# Side-chain swaps in a minibinder against a glutathione S-transferase domain-containing protein

The target is a glutathione S-transferase domain-containing protein from Pseudomonadota.

Target sequence: MKLYYTPGACSLAPHILLEELALPHSLVKVDLKTKTTETGEYFLAINSKGYIPVLVTGSGLQLTEGTVISQYLADLDPSASLLPTQGEARYQLLSMMSFIATELHKPMGSMFNPAQSGDWKEATKALLTRRLDWLANKLGDQPYISGETFTVADAYLFTVLNWAAIVQFDLSPWPSLQALVGRVAERPAVQRALQAEGLL

Starting binder sequence: QKKTLSKEEREKFLKKIDSMNFDELKKLFKKVQKEKKKGDPSFAFVYNEMLGIITQAYRALYFQNMADASDDDDEDFSDFF

Predicted structure:
């Protein structure tokens, strides 16, 4: 399998899952500025939406959207318990993935825009505060967001929460979320993903 | 309940790591991991909080170096994250 990525971007979530599953894969870095890959490919010819991640499977299927890629990867080995294979628990975890995508990922990502200022920036911070209050309450005393086991949602939360320091969003009101980041950072697969991206 | 960093402790820790380079951040991460393994399990939350802060500091330093290398200080990275 091949993953098109940018170091530390949303592509880190599926990259962590590739390492957690010990799946053979290659990485192709996408230059954000030139829209070209490190191998010289024109990235818009690979994904016309112009963004990462993109996963090319062993069968040649090209998958876009990080949440779908994460679901695909988790379903390759149900014994890893990254996503329930069926039933209400599966939909509850997919609901959490959608929540992360719309309520955390997109608002936090908008704070990388240098044009964001004034009322827009403050409204974004207020929204994130309300969502992180809810998330911290959901986490409670659990080691991971869904309970005792690491899942696709924790890989995604780790990825997005690590952006807070970049955009100067203070996470100190949520020490449990900081501790979740620390717990996930210690996982050997996460360390391998970070090392491969030059982030550890 | 589980112990967390106090506001004063967190501020001191953040100030300490603000001047660290990549190698210093990696060494500190490993040091905190070792202290966590030796320590009372009731302090695991504090150590995990510290590990989280170090991880985010590493990411912030990486992004700052990438941004400083850019010719365009107004570049919008929001589409890439």
């Amino acid at each position: 399998m091949k993953l098109y990525y940018t170091p530390g971007a949303c592509s880190l979530a599926p990259h962590i899952l590739l390492e957690e599953l010990a799946l053979p894969h290659s990485l192709v870095k996408v230059d954000l500025k030139t829209k070209t890959t490190e191998t010289g490919e024109y990235f818009l010819a690979i994904n016309s939406k112009g963004y990462i991640p993109v996963l090319v499977t062993g069968s040649g299927l090209q998958l876009t959207e990080g949440t779908v890629i994460s679901q695909y990867l988790a379903d390759l080995d149900p014994s890893a318990s990254l996503l329930p294979t069926q039933g209400e628990a599966r939909y509850q975890l997919l609901s959490m993935m959608s929540f992360i995508a719309t309520e955390l990922h997109k608002p936090m990502g908008s704070m990388f825009n240098p044009a964001q200022s004034g009322d827009w920036k403050e409204a974004t911070k207020a929204l994130l505060t309300r969502r992180l209050d809810w998330l911290a309450n959901k986490l409670g005393d659990q080691p991971y967001i869904s309970g005792e086991t690491f899942t696709v949602a924790d890989a995604y939360l780790f990825t997005v929460l690590n952006w807070a320091a970049i955009v100067q969003f203070d996470l100190s009101p949520w020490p449990s979320l900081q501790a979740l980041v620390g717990r996930v950072a210690e996982r050997p697969a996460v360390q391998r993903a970070l090392q491969a991206e030059g982030l550890l | 309940q589980k112990k967390t960093l106090s506001k004063e402790e967190r501020e001191k820790f953040l100030k300490k790591i603000d001047s660290m380079n990549f190698d210093e951040l990696k060494k500190l991460f490993k040091k905190v991991q070792k202290e966590k393994k030796k320590g009372d399990p009731s302090f695991a939350f504090v150590y995990n909080e510290m590990l989280g802060i170090i991880t985010q500091a590493y990411r912030a330093l990486y992004f700052q170096n990438m941004a400083d290398a850019s010719d365009d200080d107004d570049e919008d990275f929001s589409d890439f994250f």

None of these binders has been made or assayed; all structures and binding effects are predictions.

## Leucine in place of Gln33

Problem: What does leucine in place of Gln33 do in the binder's second helix?

Solution: The variant is predicted to bind much more tightly and becomes the parent sequence. Leucine gives up glutamine's hydrogen bond to target Glu186 but still lies against that residue. Nearby, binder Phe29 gains contact with target Gln191 and Leu200, while some third-helix contacts disappear. Nonpolar packing may be worth more here than the hydrogen bond.

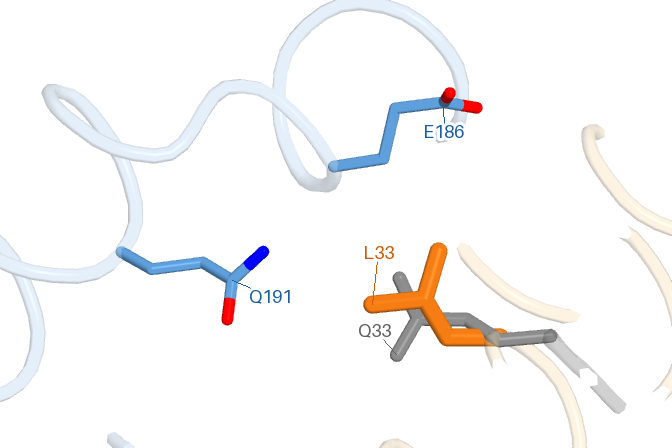
Leucine (orange) in place of Gln33 (gray), with target Glu186 and Gln191 in blue. In every panel, a dashed line is a polar contact in that particular model; the description keeps to bonds found in a majority of the models.

## Histidine in place of Tyr62, tyrosine in place of Phe80

Problem: How does the binder fare with histidine in place of Tyr62 in its third helix and tyrosine in place of Phe80 in its tail?

Solution: Predicted binding is improved, and both swaps carry forward. Tyr80 keeps the ring's contacts with target Leu32 and Lys33, and its hydroxyl allows a hydrogen bond to the Lys33 backbone. His62 retains target Leu199 but loses Pro7. The new bond plausibly helps, though neither swap is tried alone.

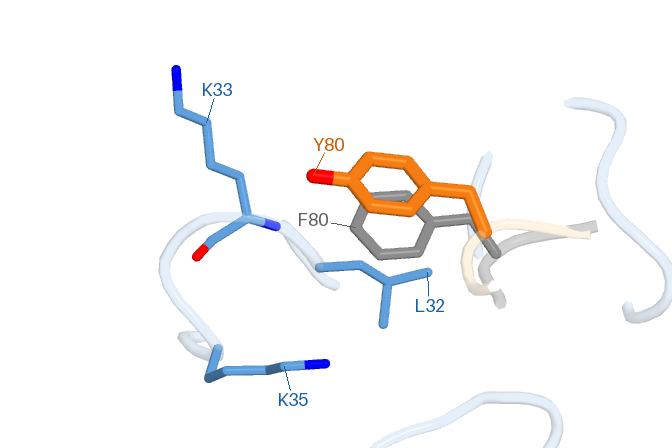
Tyrosine in place of Phe80, with target Leu32, Lys33 and Lys35.

## Glutamate in place of Lys36 and Asp71

Problem: What follows from glutamate in place of both second-helix Lys36 and tail residue Asp71?

Solution: This variant is predicted to bind more weakly than the parent sequence. Lys36 forms a salt bridge with target Glu186, whereas Glu36 brings like charges together. Binder Lys37 takes over the bridge, and position 71 loses a faint contact with target Lys33. Repulsion is a likely cause, but the swaps' effects cannot be separated.

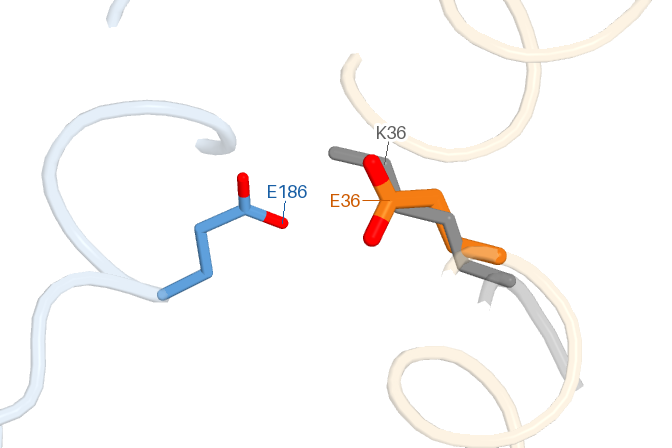
Glutamate in place of Lys36, with target Glu186.

## Alanine in place of Glu49

Problem: How does alanine in place of Glu49, in the third helix, affect the binder?

Solution: Predicted binding is greatly reduced. Glu49 rests against target Ala179, but the alanine variant cannot be placed reliably on the target. That modest contact does not explain so large an effect.

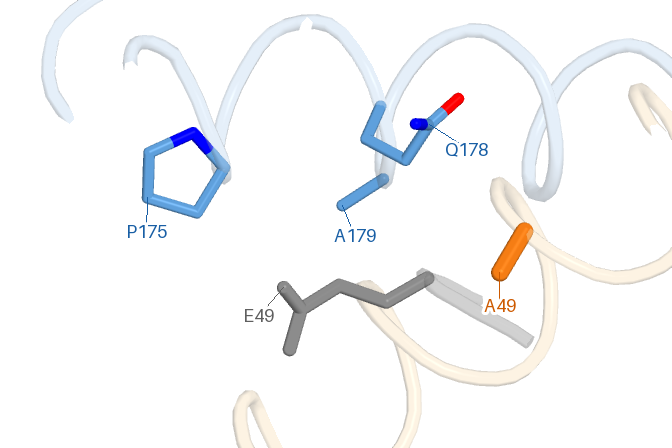
Alanine in place of Glu49, overlaid on the parent's pose, with target Pro175, Gln178 and Ala179.

## Isoleucine in place of Phe29

Problem: What happens with isoleucine in place of Phe29 in the second helix?

Solution: The binder is predicted to bind more weakly. The phenyl ring spans target Ala185, Gln191 and Leu200, while isoleucine only grazes Leu200. Binder Gln56 also loses a backbone hydrogen bond with target Asn162. Both side chains are hydrophobic, so the ring's breadth seems to matter.

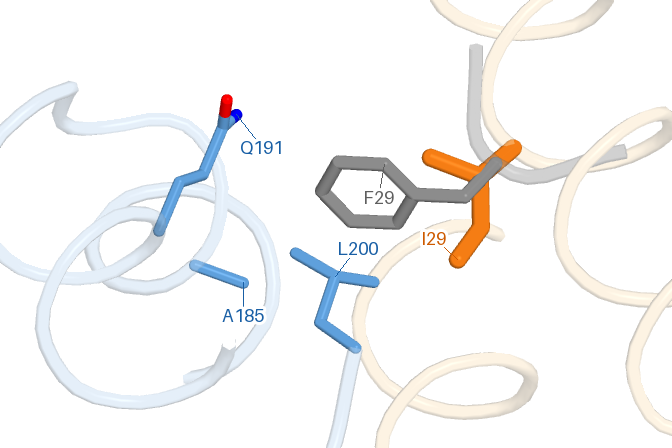
Isoleucine in place of Phe29, with target Ala185, Gln191 and Leu200.

## Tyrosine in place of Gly52

Problem: What is the effect of tyrosine in place of Gly52 in the third helix?

Solution: Predicted binding is sharply reduced. Glycine sits lightly against target Gln178, Val181 and Gly182; tyrosine presses on target Leu171, Gln178 and Val181. Binder Gln56 loses its hydrogen bond to target Gln178 and forms new ones with Asn162 and Ala165. Despite the added contacts, the bulky ring probably disturbs a close fit between helices.

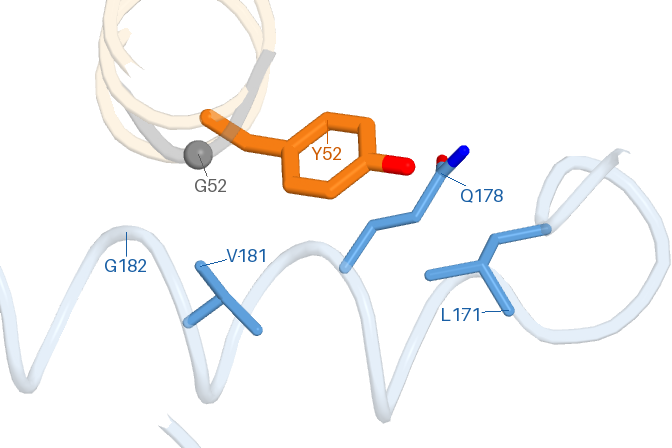
Tyrosine in place of Gly52, with target Leu171, Gln178, Val181 and Gly182.

## Methionine in place of Phe29, glutamate in place of Asp71

Problem: What comes of pairing methionine in place of second-helix Phe29 with glutamate in place of Asp71 in the tail?

Solution: The resulting variant is predicted to bind more weakly. Methionine keeps target Leu200 but loses Ala185 and Gln191, and Glu71 finds no lasting partner. Losing the ring is the likelier cause, as it would agree with the isoleucine variant, although Glu71 may contribute.

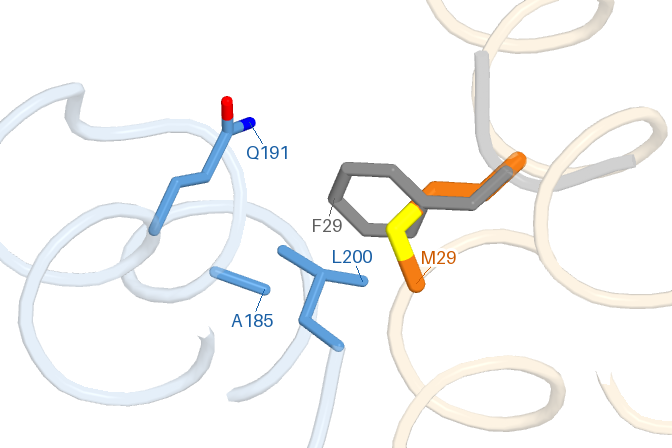
Methionine in place of Phe29, with target Ala185, Gln191 and Leu200.

## Lysine in place of Arg59, arginine in place of Phe81

Problem: How does the binder respond to lysine in place of third-helix Arg59 and arginine in place of the terminal Phe81?

Solution: It is predicted to bind far more weakly. Phe81 nestles against target Ala9, Phe112 and Trp163 and makes a backbone hydrogen bond with His105. Arg81 keeps Phe112 and Trp163 as partners but loses that bond and puts positive charge near target Lys106. Lys59 trades arginine's contacts for target Asn162. Charge probably suits the aromatic patch poorly, though either swap could contribute.

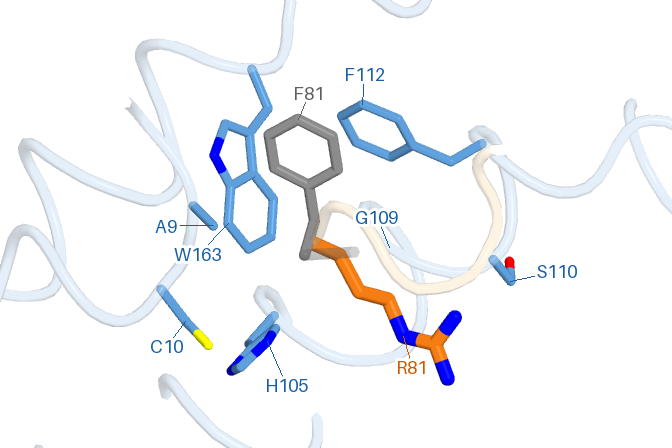
Arginine in place of Phe81, with target residues including Ala9, His105, Phe112 and Trp163.

## Valine in place of Asp71

Problem: What does valine in place of Asp71 do in the tail?

Solution: Predicted binding is essentially unchanged, and the parent sequence keeps aspartate. Either side chain merely brushes target Lys33, suggesting that this negative charge adds little.

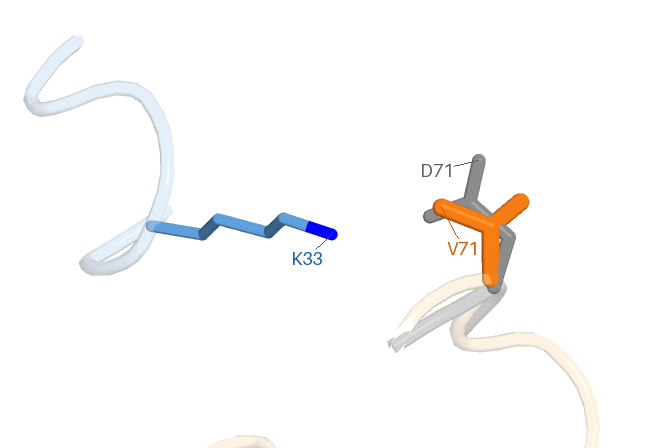
Valine in place of Asp71, with target Lys33.

## Leucine in place of Arg10, methionine in place of Lys26

Problem: What results from leucine in place of Arg10 in the first helix and methionine in place of Lys26 in the second?

Solution: Predicted binding is greatly reduced. In the parent sequence, Arg10 touches target Ser172 and Lys26 touches target Leu200. With both positive charges removed, no dependable bound arrangement emerges, so the contacts cannot show which swap matters or why.

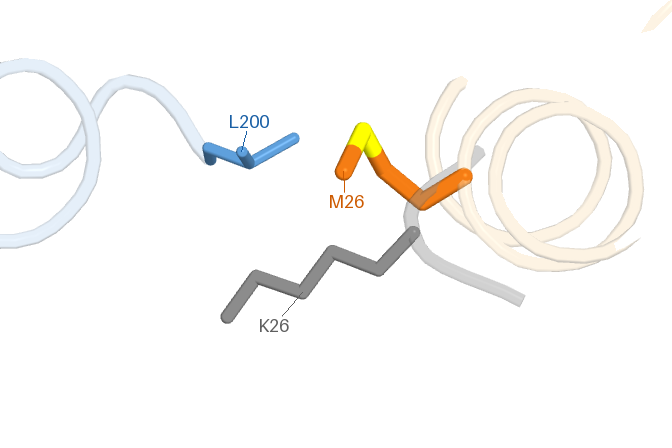
Methionine in place of Lys26, overlaid on the parent's pose, with target Leu200.

## Lysine in place of Tyr80

Problem: How does lysine in place of Tyr80 fare in the tail?

Solution: This variant is predicted to bind much more weakly. Lysine reaches target Leu32 and Tyr51 but gives up tyrosine's packing and hydrogen bond with target Lys33. Its charge also lands near target Lys35. Repulsion and the missing ring probably both count against it.

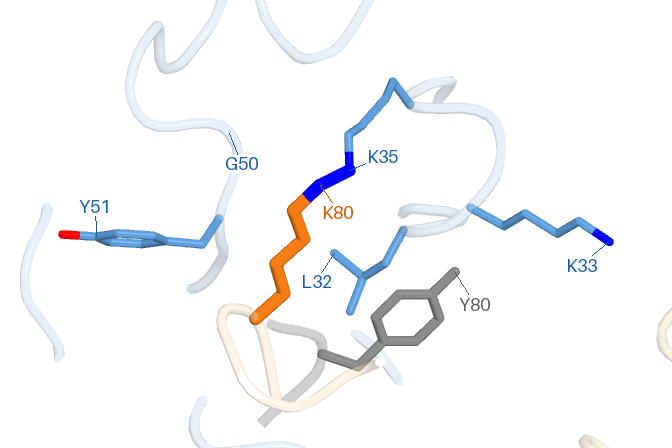
Lysine in place of Tyr80, with target residues including Leu32, Lys33, Lys35 and Tyr51.

## Asparagine in place of Phe77

Problem: What happens when the tail carries asparagine in place of Phe77?

Solution: Predicted binding is reduced by a wide margin. Phe77 leans on target Phe112, whereas the small, polar asparagine makes no stable contact. Farther away, binder Phe29 and Phe45 lose contacts too, suggesting that hydrophobic packing in the tail helps seat the whole binder.

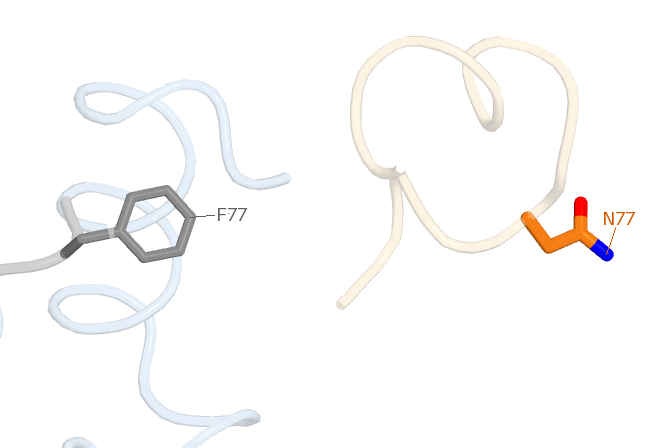
Asparagine in place of Phe77, with the parent binder overlaid on the variant's pose.

## Isoleucine in place of Arg59

Problem: What is the effect of isoleucine in place of Arg59 in the third helix?

Solution: The swap leaves predicted binding about the same and is not kept. Arginine hydrogen-bonds to the backbone of target Pro7 and touches Gly8, Ile166 and Leu199. Isoleucine meets only target Asn162, so arginine's charge and reach appear to bring little net benefit.

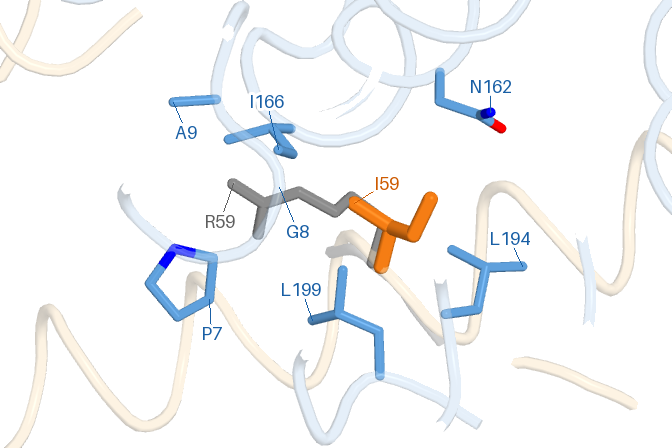
Isoleucine in place of Arg59, with target residues including Pro7, Asn162, Ile166 and Leu199.

## Glutamine in place of Arg59

Problem: What does glutamine in place of Arg59 do at the same site?

Solution: The variant is predicted to bind more tightly and becomes the parent sequence. Glutamine loses the bond to target Pro7 but contacts target Asn162 and, unlike isoleucine or lysine, keeps Leu199. A neutral, unbranched polar side chain may suit this mixed surface, though the contacts alone do not settle why.

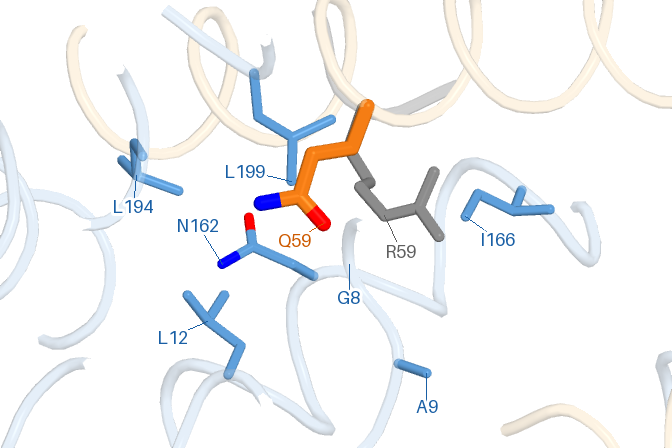
Glutamine in place of Arg59, with target residues including Asn162, Ile166 and Leu199.

## Leucine in place of Phe77

Problem: How does the binder fare with leucine in place of Phe77 in its tail?

Solution: Predicted binding is roughly unchanged, and phenylalanine stays. Leucine only skims target Phe112, and binder Tyr80 loses its hold on target Lys33. Set beside asparagine, this suggests that position 77 needs hydrophobic character more than a ring.

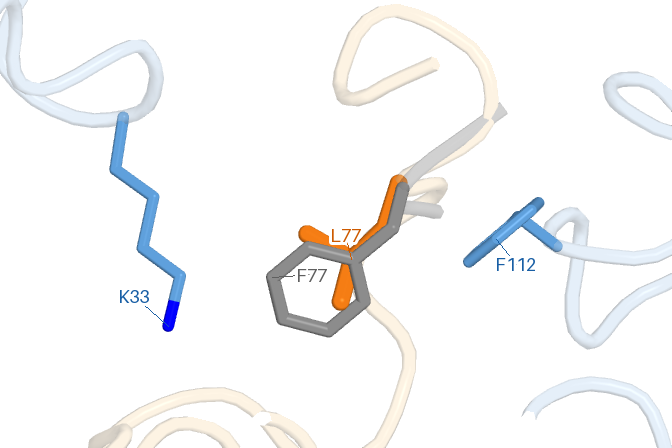
Leucine in place of Phe77, with target Lys33 and Phe112.

## What this target wants from a binder

The best design has leucine in place of Gln33, glutamine in place of Arg59, histidine in place of Tyr62 and tyrosine in place of Phe80. It is predicted to bind much more tightly than the starting binder, with a confidently modelled interface.

Final binder sequence: QKKTLSKEEREKFLKKIDSMNFDELKKLFKKVLKEKKKGDPSFAFVYNEMLGIITQAYQALHFQNMADASDDDDEDFSDYF

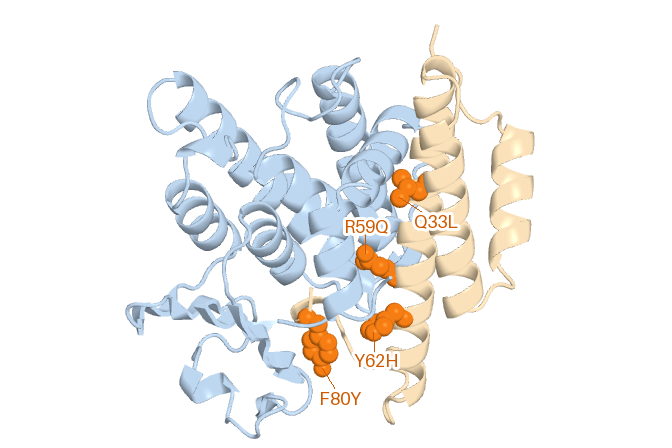
The final complex, with the target pale blue, the binder pale orange and side chains that differ from the start as orange spheres.

In the binder's second helix, the predictions favor a phenyl ring at 29 against target Ala185, Gln191 and Leu200, with leucine at 33 and probably a positive charge at 36 beside target Glu186. In the third helix, they favor glutamate at 49, glycine at 52 and glutamine at 59. Binder Phe45, Gln56, Tyr58 and Phe63 also line the interface but are never varied.

In the tail, the predictions favor a hydrophobic residue at 77 and probably phenylalanine at 81, both near target Phe112. Tyrosine appears to suit position 80, beside target Leu32 and Lys33, while position 71 accepts aspartate or valine.

The predictions argue against bulk at binder position 52, alanine at 49, a small polar residue at 77, and making both 10 and 26 nonpolar. They also suggest keeping negative charge away from target Glu186 and positive charge away from target Lys35 and Lys106.